Interviewer: How does a small binder grip a surface where exposed greasy side chains sit among charged ones? That is the problem posed by the archaeal UPF0235 protein EYQ85_02145.

The target sequence is: MEDCSAAINLSESGVLIAIEVQPGARHEGLVGFNEWRQRLQIAVRAPPQDGKANSSILDLFSELLELPVSRIKISSGHTSRKKTMMISESSLEEIVEKINELLHEVS

The starting 89-residue minibinder is: QKIYRLSEIELPESEYNLMDEKELELIENAKKKSSGLSFKSKKEARAYAEKNGLKMYRFNFAYEDYPILRIAIFFDKKTGEVVAGVRIQ

The predicted pose of the binder on its target:
Amino acid sequence: MEDCSAAINLSESGVLIAIEVQPGARHEGLVGFNEWRQRLQIAVRAPPQDGKANSSILDLFSELLELPVSRIKISSGHTSRKKTMMISESSLEEIVEKINELLHEVS
Amino acid sequence: QKIYRLSEIELPESEYNLMDEKELELIENAKKKSSGLSFKSKKEARAYAEKNGLKMYRFNFAYEDYPILRIAIFFDKKTGEVVAGVRIQ
Repeated sequence: MEDCSAAINLSESGVLIAIEVQPGARHEGLVGFNEWRQRLQIAVRAPPQDGKANSSILDLFSELLELPVSRIKISSGHTSRKKTMMISESSLEEIVEKINELLHEVS
Repeated sequence: QKIYRLSEIELPESEYNLMDEKELELIENAKKKSSGLSFKSKKEARAYAEKNGLKMYRFNFAYEDYPILRIAIFFDKKTGEVVAGVRIQ
């Protein structure tokens, strides 16, 4: 029903996902979807400094999407809690469908 | 588990740091109009909004005592004013 689709767009290089990150969290995973900011909400245990949160985010998306980490990168916001992920070699529809399934499971 | 009203919950500073002025105002208004109602799912909260002629936004926070704090903010469709802030379990 479109909850995450506003955060997910197709680009020349792949599928872009707008996210916001809570570093230093007790639990890792998909938190939900922020309808006001139109961003997918992610929590990781890694602290915010030294790029450790970024590595944890890549690993988390690899696990969530069931894709090799080599197809996943952070395209912008490397030092910000508001980031854009890029997923290469994937269709927009497949990514939206998978993320919506995951959001249903966390609600 | 203890049930909290939204007005009783202090969000961590890190969540407030993500908010712009409009979102801060929205959250503060929702806390002032918090309700003892809670819902088991986003589907129930949306059904409540539809039945009562309200617009709904959902928020999720990483909260220190719980891994996830889920809330819904309901708006009057005609005025756009915040009507209630409620917890989704």

Designer: It has to cover the nonpolar patches while leaving nearby charges a partner or access to water. The structures here, and every gain or loss in binding, come from computation rather than measurement. Each variant is compared with the parent, the best binder up to that point.

Interviewer: Binder Glu23, in the second helix, rests against target Trp36 and Arg37 and forms a salt bridge with the arginine. What does E23M do?

Designer: It is predicted to be damaging, and no reliable pose emerges. Methionine cannot pair with the arginine's charge, which may be the cost.

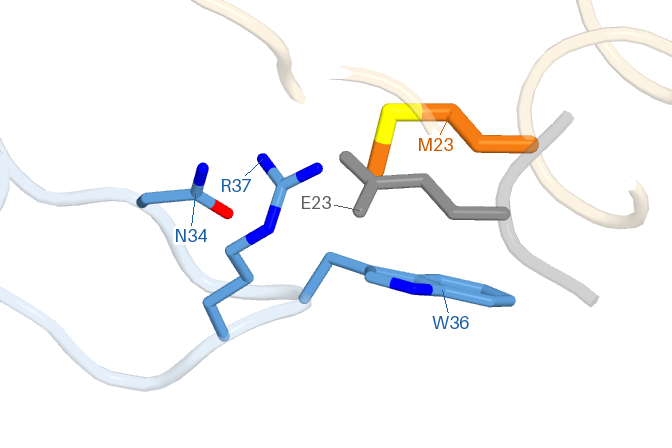
E23M near target Asn34, Trp36 and Arg37, with the old side chain gray, the new one orange and target residues blue. Here and below, any dashes link polar atoms that lie close in one sampled model; the discussion ignores those that don't recur across predictions.

Interviewer: Leu26, in the same helix, also lies against target Trp36. What about L26N?

Designer: That is predicted to be tolerated, and the parent stays. Asparagine only grazes the tryptophan, but binder Lys22 now leans on it, perhaps compensating.

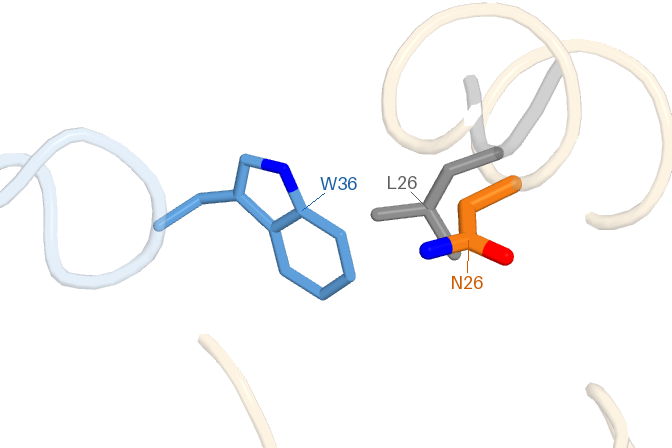
L26N beside target Trp36.

Interviewer: In the third helix, Lys42 touches target Ser107. How does K42R fare?

Designer: The prediction is neutral. Arginine hydrogen-bonds to Ser107 and forms a salt bridge with target Glu2, yet these added contacts bring no clear benefit.

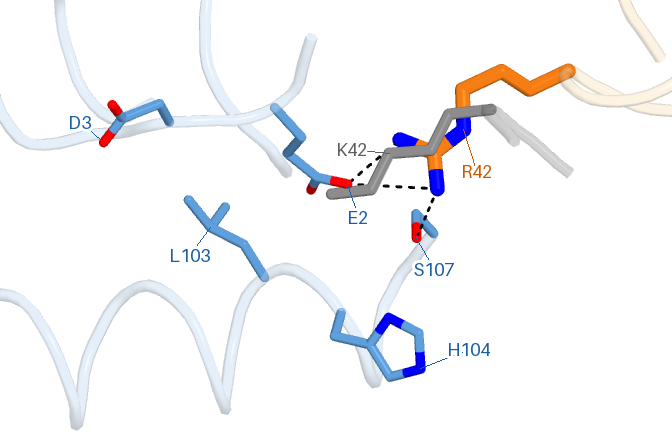
K42R with target Glu2, Asp3, Leu103, His104 and Ser107.

Interviewer: E23L and R58Q come together. Glu23 pairs with target Arg37, while Arg58, on the first strand, makes a backbone hydrogen bond with target Glu35.

Designer: The pair is predicted to be tolerated, without displacing the parent. Both new side chains hardly reach the target. The pose shifts and binder Asp20 takes over the bridge to Arg37, which may offset the loss.

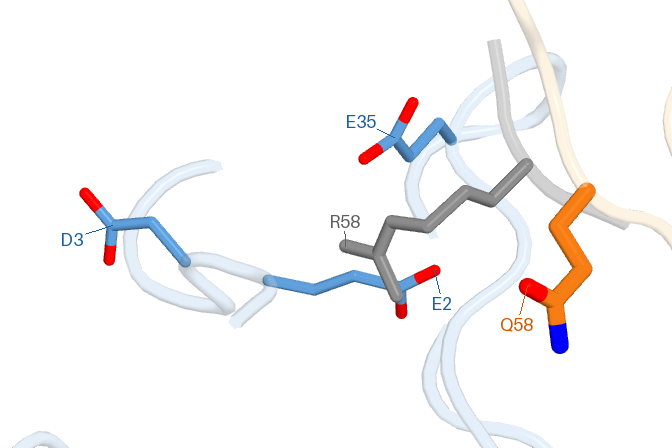
R58Q with target Glu2, Asp3 and Glu35.

Interviewer: And E23W with K42Q, replacing the residues that meet target Trp36, Arg37 and Ser107?

Designer: Together they are predicted to be damaging, with no dependable placement of the binder. The missing acid is a plausible cause, but this variant cannot separate the mutations.

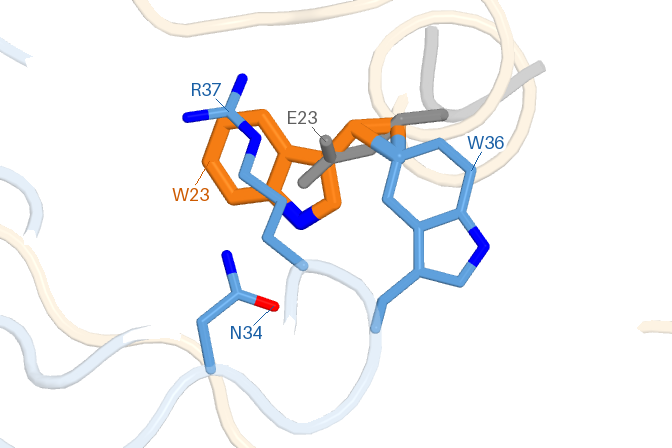
E23W near target Asn34, Trp36 and Arg37.

Interviewer: Leu18, in the first helix, nestles against target Arg37 and Arg81. What happens with L18K?

Designer: The prediction calls it damaging and leaves the pose uncertain. A positive charge between arginines is probably a poor substitute for leucine's fit against their carbon stems.

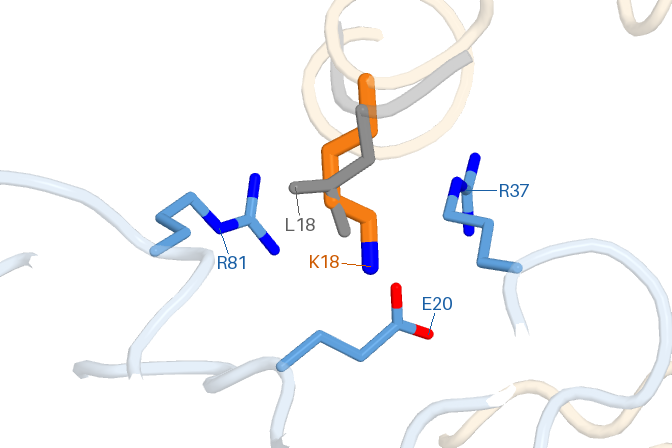
L18K with target Glu20, Arg37 and Arg81.

Interviewer: Arg70, on the second strand, just brushes target Val31 and Ser107. Does R70K matter?

Designer: Predicted binding is essentially unchanged, so the parent remains. Lysine makes no lasting contact, but there was apparently little to lose.

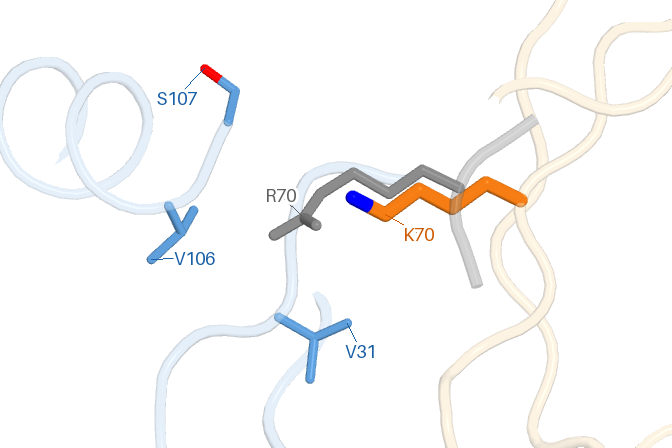
R70K near target Val31, Val106 and Ser107.

Interviewer: E23Q keeps the shape of the glutamate facing target Arg37 but removes its charge. What follows?

Designer: It is predicted to be damaging, again without a trustworthy pose. Since the shapes are so alike, charge seems to be what matters in this arrangement.

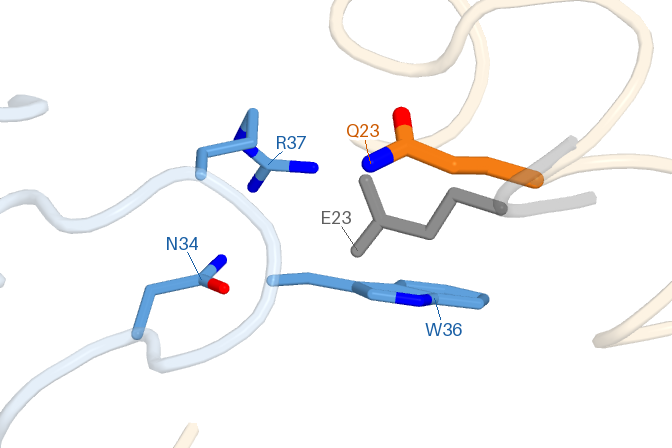
E23Q near target Asn34, Trp36 and Arg37.

Interviewer: What about L26F, at the leucine lying against target Trp36?

Designer: This mutation is predicted to be advantageous and gives a new parent. Phenylalanine keeps the contact, and binder Lys22 joins it, though Phe59 loses its own. A broad ring may cover the indole better. Since asparagine is tolerated, this looks like a place to gain rather than an essential anchor.

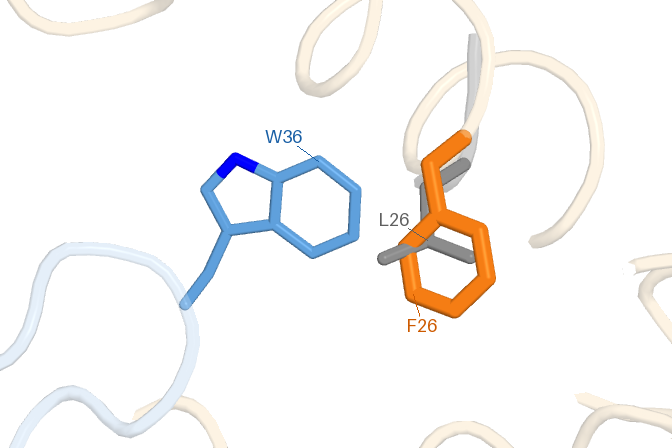
L26F beside target Trp36.

Interviewer: In this parent, Arg58 lies against target Glu2 and forms a salt bridge with it. What does R58K do?

Designer: Lysine is predicted to be advantageous and is carried forward. The backbone hydrogen bond with target Glu35 returns, as does binder Phe59's contact with Trp36, although polar links to target Arg81 are lost. The slimmer side chain may let the strand settle better.

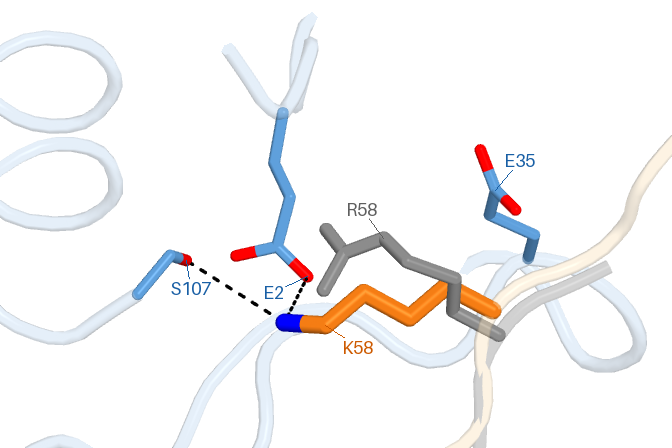
R58K with target Glu2, Glu35 and Ser107.

Interviewer: E23K reverses the charge of the residue touching target Trp36 and Arg37. With what result?

Designer: It is predicted to be severely damaging, and no convincing pose is found. Attraction to Arg37 presumably turns into repulsion.

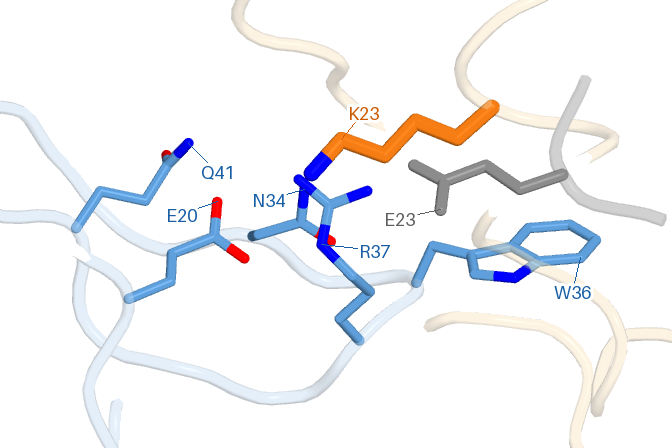
E23K laid onto the parent's pose, with target Glu20, Asn34, Trp36, Arg37 and Gln41.

Interviewer: Lys42 now rests on target Glu2. What about K42Q alone?

Designer: Predicted to be advantageous, it becomes part of the parent. Glutamine hydrogen-bonds to target Glu2 and Ser107, while binder Arg46 settles against target Met1. Its amide may fit here better than a long cation, though contacts alone don't explain why arginine gave no gain. This also points to Trp23 as the trouble in the earlier pair, albeit in a different parent.

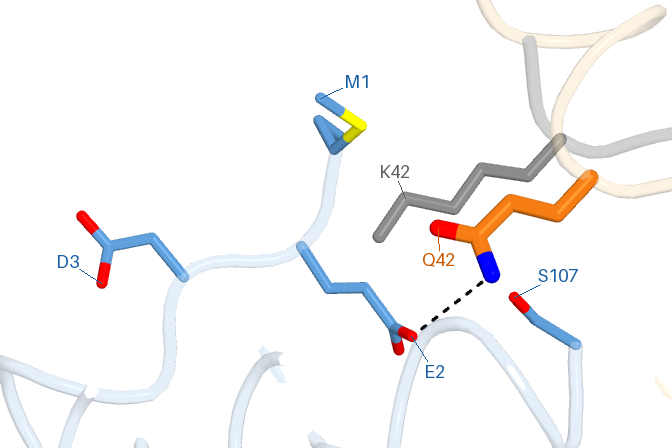
K42Q with target Met1, Glu2, Asp3 and Ser107.

Interviewer: Lys58 now has a salt bridge to target Glu2 and the backbone bond with Glu35. How does K58N compare?

Designer: The change is predicted to be damaging. Asparagine scarcely reaches either, probably being too short as well as uncharged. Glutamine was tolerated here, but alongside another mutation and in a shifted pose.

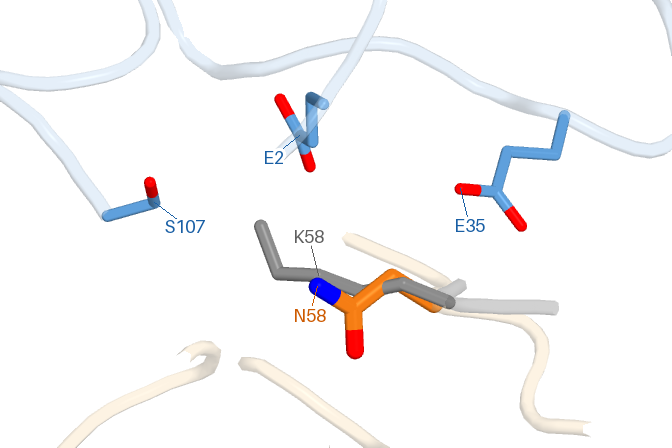
K58N with target Glu2, Glu35 and Ser107.

Interviewer: In the first helix, Glu15 skims target Gln22 and Arg81, and Asn17 has no regular partner. What do E15A and N17E do together?

Designer: They are predicted to be advantageous, and both enter the parent. Ala15 stays clear of the target, Glu17 forms a salt bridge with Arg81, and binder Leu18 gains contact with target Lys82. Moving the acid along the helix may aim it better, but neither mutation is assessed alone.

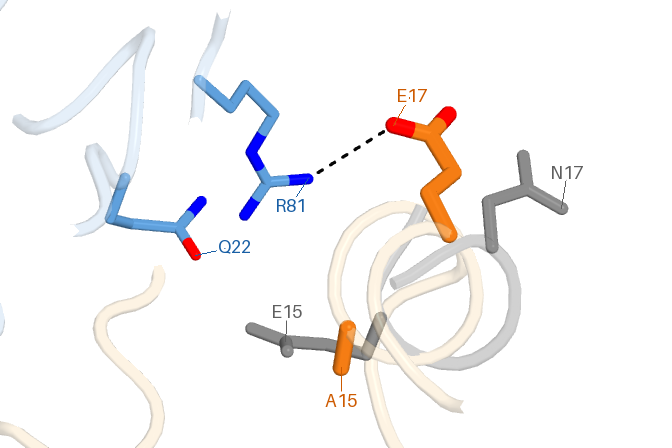
N17E and E15A with target Gln22 and Arg81.

Interviewer: Leu18 now sits among target Glu20, Arg37, Arg81 and Lys82. What about L18M?

Designer: Methionine is predicted to be damaging. It gives up that packing for target Gln22 and a backbone hydrogen bond with Arg81. Taken with the lysine variant, this suggests the spot prefers leucine's branched shape to a long, flexible chain.

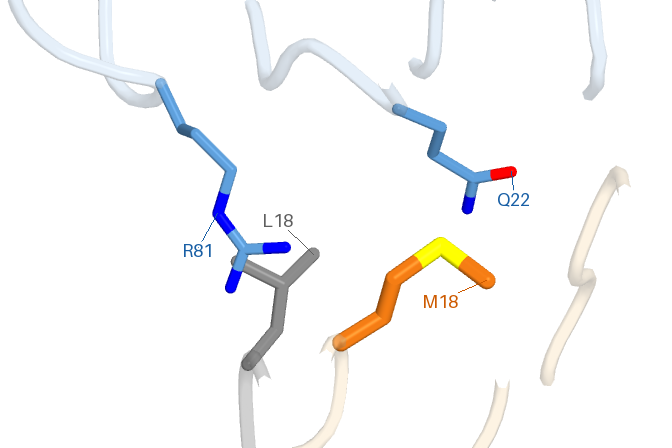
L18M with target Gln22 and Arg81, the old binder laid onto the new pose.

Interviewer: And E23L by itself, where glutamate still meets target Trp36 and Arg37?

Designer: Here the prediction is strongly damaging. Leucine has no stable contact, and the binder's Ser14 and Glu17 lose their links to target Arg81. Binder Asp20 again bridges to Arg37, so that substitution cannot fully explain why leucine was tolerated with R58Q in the starting design.

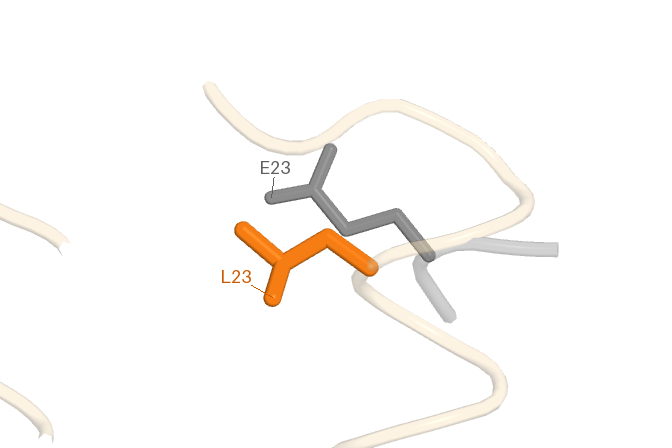
E23L with the old binder laid onto the new pose and no target residue close enough to draw.

Interviewer: Y57F comes with K77E. Tyr57, on the first strand, lies against target Glu35 and Trp36, while Lys77, in a loop, has no consistent contact.

Designer: The combination is predicted to be highly damaging. Phe57 keeps Trp36 but loses Glu35, binder Gln42 loses its hydrogen bond to target Glu2, and Glu77 stays out of contact. The missing hydroxyl or the reversed charge could be responsible, and the contacts don't readily explain so large a drop.

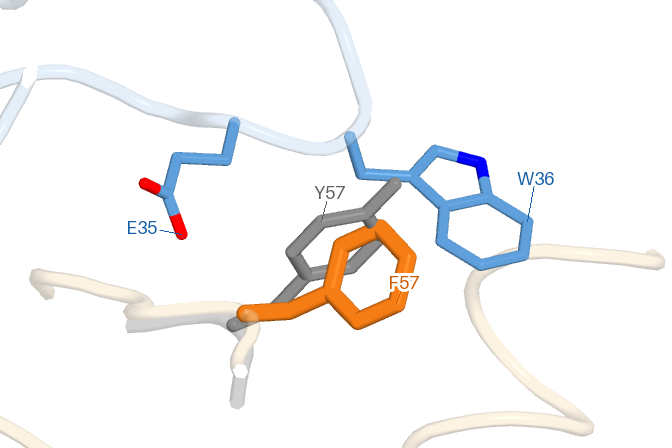
Y57F with target Glu35 and Trp36.

Interviewer: Ala62, in a loop, touches target Val31 and makes a backbone hydrogen bond with target Gln22. What does A62L do?

Designer: It is predicted to be tolerated, leaving the parent in place. Leucine rests on Gln22 instead, apparently an even trade.

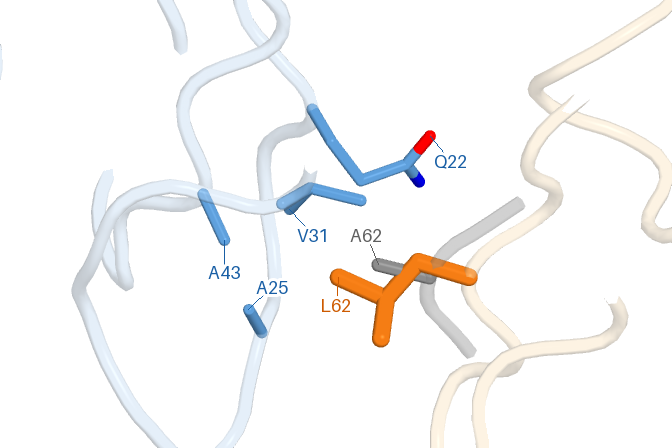
A62L with target Gln22, Ala25, Val31 and Ala43.

Interviewer: Which design comes out best overall?

Designer: The parent carrying E15A, N17E, L26F, K42Q and R58K. It is predicted to bind far better than the start, with a confidently modelled interface.

Its sequence is: QKIYRLSEIELPESAYELMDEKELEFIENAKKKSSGLSFKSQKEARAYAEKNGLKMYKFNFAYEDYPILRIAIFFDKKTGEVVAGVRIQ

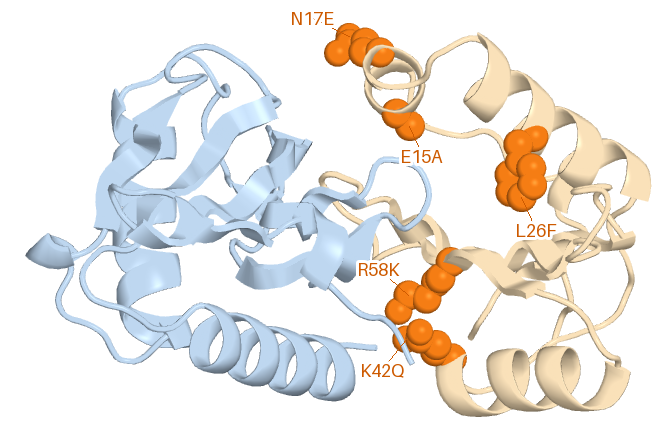
The final complex, target pale blue and binder pale orange, with side chains that differ from the start as orange spheres.

Interviewer: So what does this target want from a binder?

Designer: The predictions favor aromatic cover for target Trp36, from binder Phe26, Tyr57 and Phe59, and acids facing the target's arginines, with Glu23 at Arg37 and Glu17 at Arg81. Branched, nonpolar Leu18 fits against both arginines. Around target Glu2, they favor an amide at binder position 42 and lysine at 58. Binder Arg46 pairs with target Glu35, Asn60 hydrogen-bonds to target Phe33's backbone and to Gln41, and Ile68 covers target Val31, though those binder positions are never varied.

The predictions argue against removing or reversing the charge at binder position 23, putting lysine or methionine at 18, shortening 58 to asparagine, or combining Y57F with K77E. Positions 62 and 70 accept the mutations tried, with no predicted gain.